# A minibinder on the surface of CheY

The surface this binder covers is formed by an exposed helix, the loop leading into it, and a neighboring proline-containing loop that runs into another helix. Nonpolar side chains lie there among charged ones. The target is the response receiver CheY associated with MCPs of classes 40H and 40+24H, and the binder is a helical miniprotein of 82 residues.

Target sequence: MATDPQDTAQVVIVDDEPFIRDAVVKLLACEGIAAVAAENGDECLDLLRKGFRGIILMDVMMPRRNGWQTIRAMADESLVAGNIISMLTSVDEPDEQMEGLQELVFDYITKPFDPSEMVATVRTYLGCLEQMRGGN

Starting binder: SSAEDRREAIALLKELVALASAGDSDNIIERYEDLKEEVIDRYDRVDDEDDPSEDVLDLLEFIIDAIDFAIEVAERRRRARQ

Every structure and every effect on binding described here comes from computation rather than measurement. Each mutant is built on the current lead, the best design up to that point, and is compared with it.

## Around the target's F19 and I20

What does A66→T, in helix 3, do to the starting binder?

It brings a large predicted gain and becomes the current lead, so T66 is carried forward. Alanine only grazes the target's F19, whereas threonine rests against it. The slightly larger side chain probably fills space beside the ring, outweighing the contact lost between binder A20 and target I20.

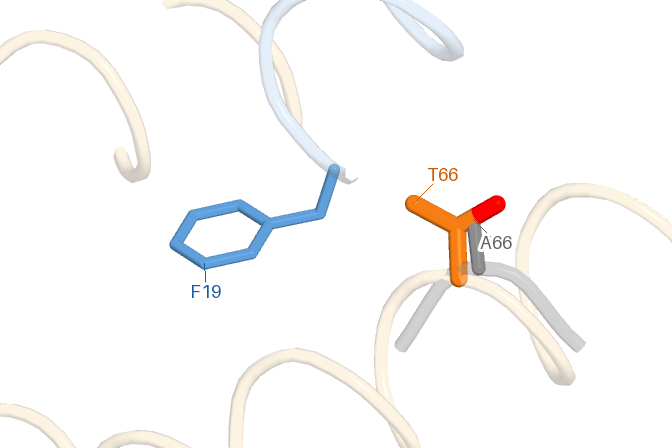
A66→T beside target F19, with the old side chain in gray, the new one in orange and target residues in blue. Only one of the repeated predictions is pictured each time, with dashes for its possible hydrogen bonds; the text goes by what most predictions agree on, which may be fewer bonds.

How does the same exchange fare in helix 1, as A20→T?

This mutant ranks lower. Alanine touches the target's F19, and threonine reaches I20 as well, but binder L13 loses target A23. The branched side chain may shift how helix 1 sits.

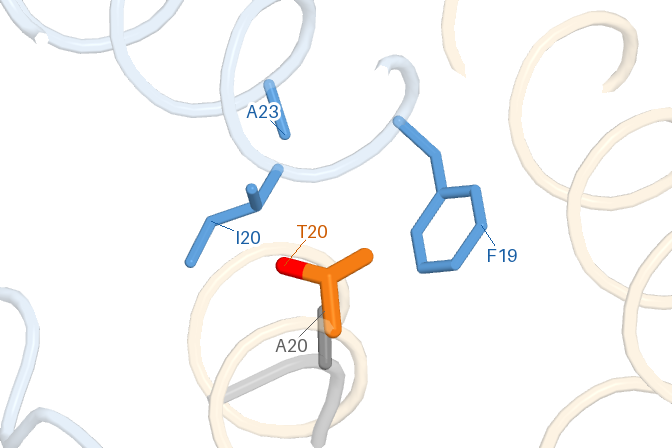
A20→T with target F19, I20 and A23.

## Along the target helix, from F19 to C30

Does shortening a helix 1 side chain with I10→V matter?

Predicted affinity is about the same, and the lead keeps I10. Both side chains lie against the target's C30, so isoleucine's extra carbon seems dispensable.

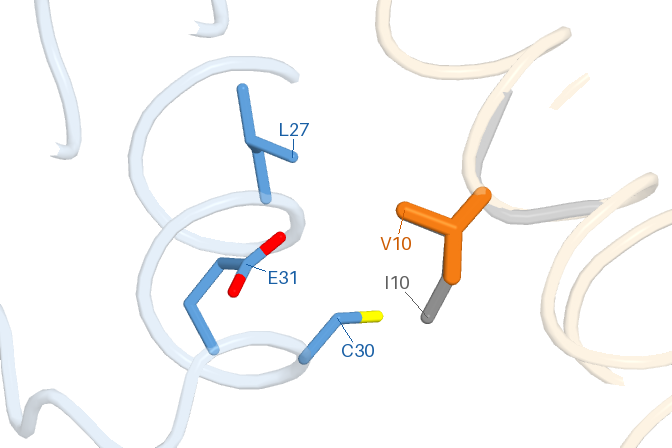
I10→V near target L27, C30 and E31.

What happens when F62→D puts an acid on helix 3?

Predicted affinity falls sharply. Phenylalanine spans the target's D22, A23 and K26, while aspartate keeps only K26, with which it forms a salt bridge. That charge pair apparently cannot replace the ring's broad cover, and target D22 may repel the new acid.

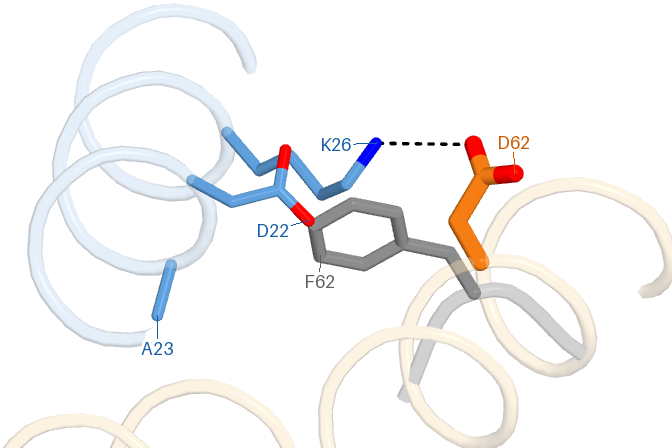
F62→D with target D22, A23 and K26.

Where does L13→K, in helix 1, rank?

It ranks far lower. Leucine nestles among the target's A23, K26 and L27. The mutant cannot be placed reliably on the target, so its contacts are unknown, but burying a charge in this largely nonpolar spot is likely to be costly.

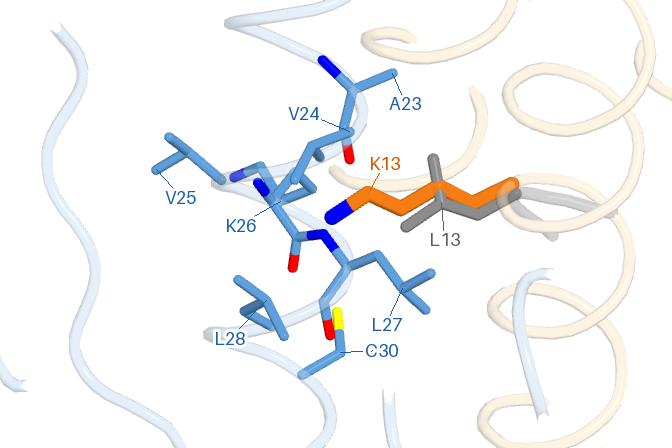
L13→K, laid onto the earlier design's pose, with target residues including A23, K26 and L27.

What follows from A70→M in helix 3?

The result is a large predicted loss. Methionine meets the target's F19, as alanine does, but other contacts change: binder A20 loses F19, binder F69 moves from target P18 to F19, and binder L13 leaves target A23. This suggests crowding around the ring.

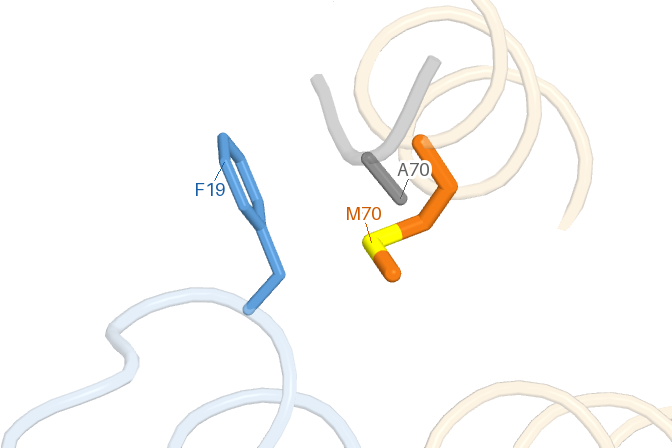
A70→M beside target F19.

How does the design respond to L16→P in helix 1?

The mutant comes out far behind in the prediction. Leucine contacts the target's A23, while the proline version yields no dependable model of the complex. Proline lacks the backbone hydrogen needed for helical hydrogen bonding, so it plausibly distorts helix 1.

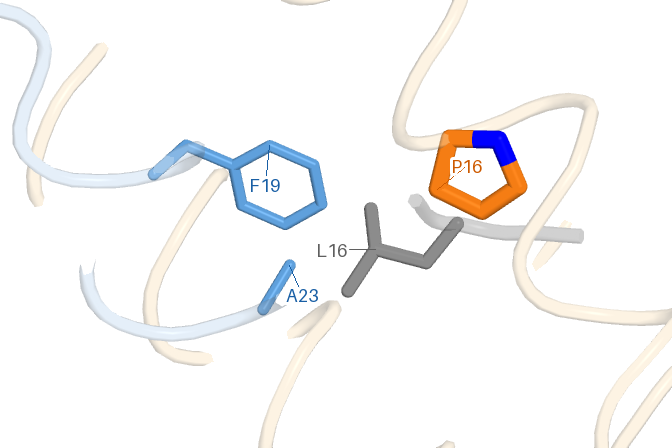
L16→P with target F19 and A23.

## Beside the target's P112 and P115

What is the effect of adding a ring to helix 1 with A22→F?

The ranking hardly moves, and A22 stays. Either residue touches the target's P112, and binder A20 regains target I20 in the mutant. There seems to be room for a ring here, but little for it to add.

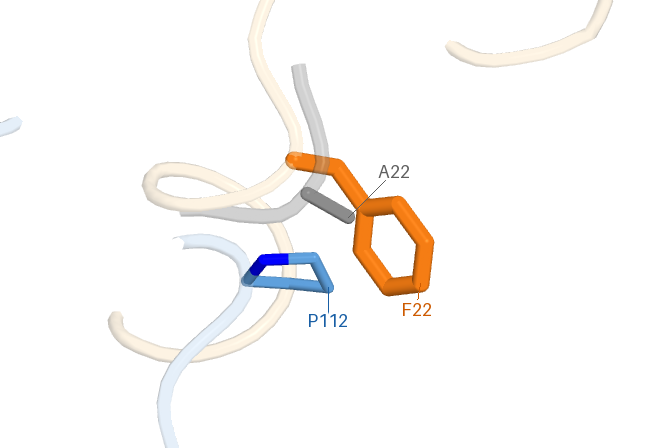
A22→F beside target P112.

What does K14→L, which removes a charge from helix 1, change?

It comes out roughly level in the prediction, so the lead retains K14. Leucine preserves lysine's contacts with the target's L27 and P115 but gives up the salt bridge to E31 and the hydrogen bond to S116. Binder L13 also loses target A23. The polar links may contribute little because water competes for them.

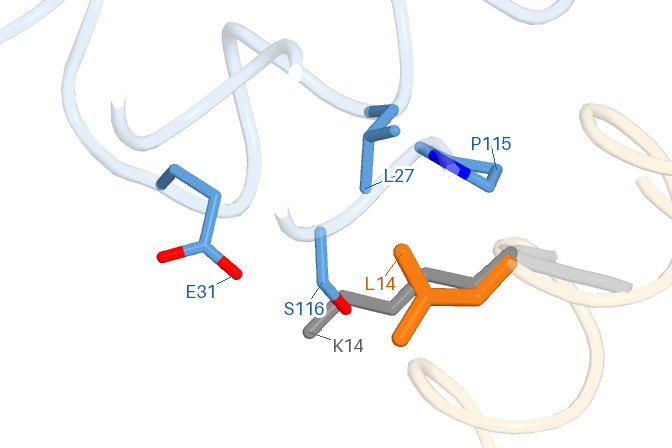
K14→L with target L27, E31, P115 and S116.

## The target's acidic loop and adjoining helix

How does A20→Y, in helix 1, compare with the current lead?

It ranks far lower. Where alanine touches only the target's F19, tyrosine also reaches E17 and I20 and hydrogen-bonds to D15. However, binder L16, V17 and A22 lose target A23, L27 and P112, respectively. As with threonine, added bulk here appears to unseat other parts of helix 1.

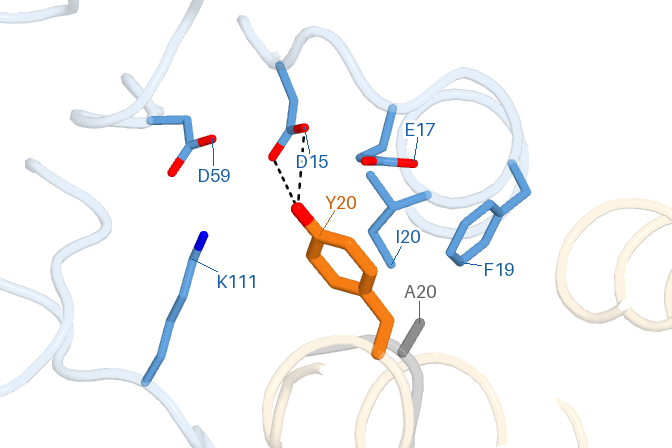
A20→Y among target residues including D15, E17, F19 and I20.

Does R77→H, toward the end of helix 3, alter the prediction?

Predicted affinity holds about steady, and R77 remains. Arginine forms a salt bridge with the target's E17, which histidine scarcely reaches. That bridge therefore looks nonessential.

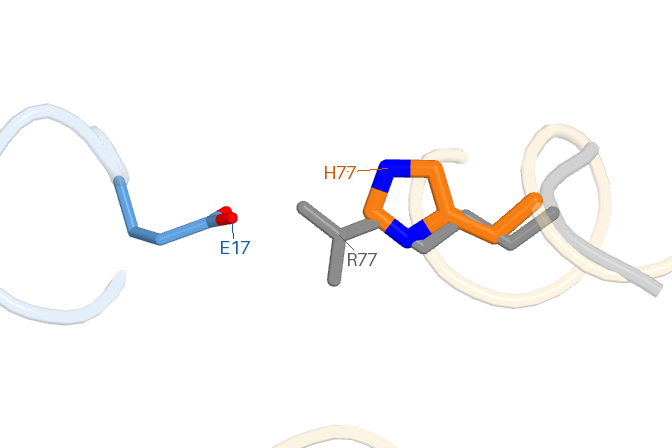
R77→H beside target E17.

What comes of enlarging a helix 3 side chain with L59→W?

A large predicted loss follows. Tryptophan lies against the target's K26 and C30, like leucine, but binder R6 loses its hydrogen bond to the C30 backbone and binder L13 loses target A23. The larger ring may wedge this end of the interface apart.

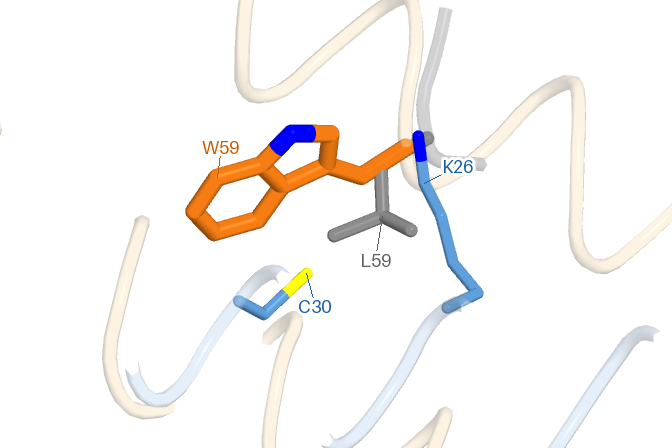
L59→W with target K26 and C30.

How does exchanging rings in helix 3, with F62→H, turn out?

Predicted affinity falls. Histidine stays against the target's K26 and hydrogen-bonds to D22, as binder T66 now does too, but phenylalanine's close fit over target D22 and A23 is gone. Together with the aspartate mutant, this suggests that nonpolar cover matters more here than polar bonds.

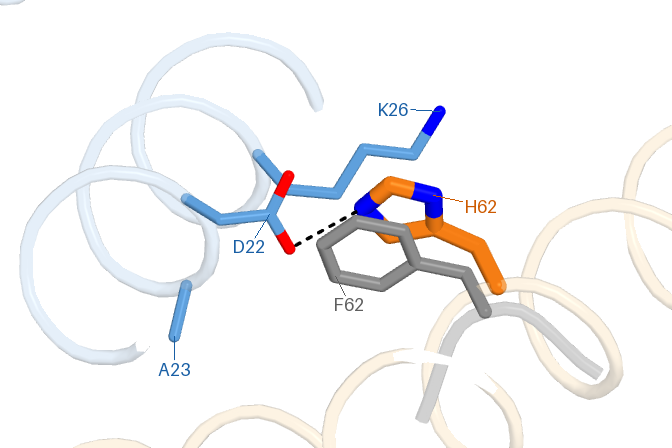
F62→H with target D22, A23 and K26.

## The target's E17 to D22 stretch

What does A70→F do in helix 3?

It comes out far behind in the prediction. Position 70 still touches the target's F19, but binder F62 loses target D22 and A23, and binder L13 also loses A23. Like methionine, phenylalanine seems too large for the space.

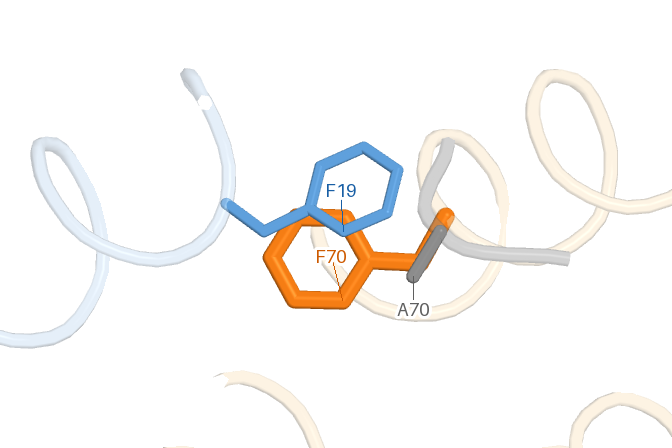
A70→F beside target F19.

Where does a mutation in helix 2, Y32→T, leave the design?

It ranks about the same and is not carried forward. Tyrosine only brushes the target's F19, while threonine makes fuller contact. Binder L16 gains target F19 and binder A20 gains target I20, but binder L13 and F62 lose target A23, and binder V73 loses F19. These changes may cancel out.

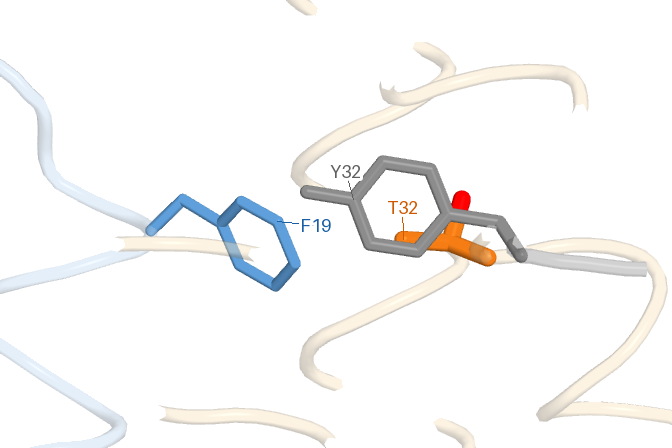
Y32→T near target F19.

What is the outcome of R77→Y in helix 3?

Predicted affinity drops steeply. Tyrosine gives up the salt bridge and hardly meets the target's E17. Histidine does the same without penalty, so the contacts do not explain this result.

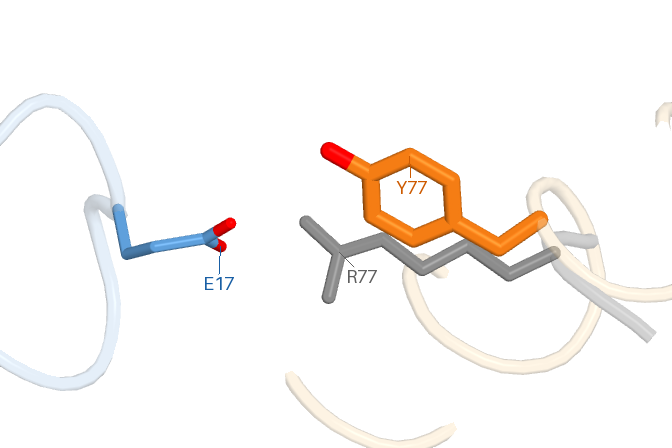
R77→Y beside target E17.

What happens when F69→R trades a helix 3 ring for a positive charge?

The mutant ranks higher and becomes the current lead. Phenylalanine rests on the target's P18, whereas arginine lies along F19 and forms a salt bridge with D22. Binder V73 also gains target E17, although binder L13 and L16 lose target A23. Arginine probably suits this spot because its hydrocarbon stem can cover the ring while its tip reaches the acid.

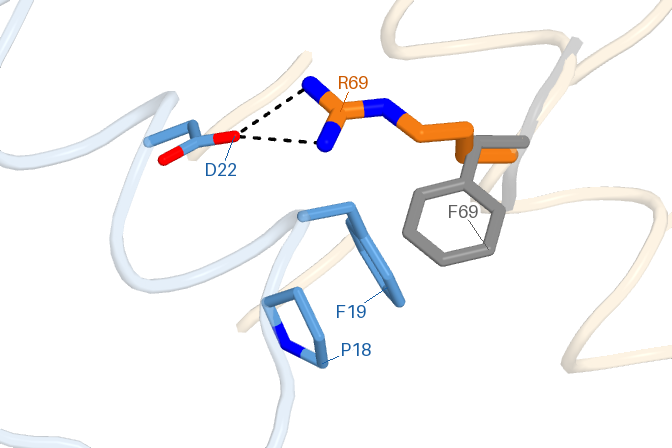
F69→R with target P18, F19 and D22.

## The whole interface

The best design overall carries A66→T/F69→R. It ranks far higher than the start, and its interface is predicted with confidence.

Final binder: SSAEDRREAIALLKELVALASAGDSDNIIERYEDLKEEVIDRYDRVDDEDDPSEDVLDLLEFIIDTIDRAIEVAERRRRARQ

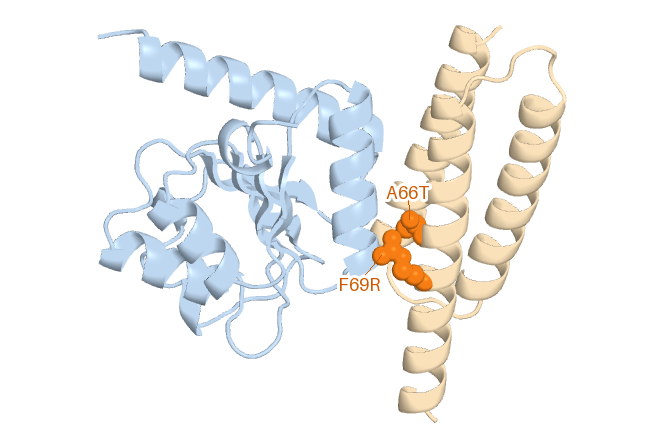
The final complex, with the target in pale blue, the binder in pale orange and the side chains changed by A66→T/F69→R as orange spheres.

The predictions favor a binder that fits closely around the target's F19, with threonine at binder position 66, alanines at 20 and 70, and an arginine at 69 that also pairs with target D22. Farther along the target helix, they favor nonpolar cover from binder L13, L59 and F62. Binder V17 and S21 contact the target's F113 in the model, but their importance is untested.

Binder positions 10, 14, 22 and 32 tolerate the substitutions tried, and position 77 accepts histidine but not tyrosine. The predictions argue against extra bulk at 20 or 70, tryptophan at 59, lysine at 13, polar replacements at 62 and proline at 16.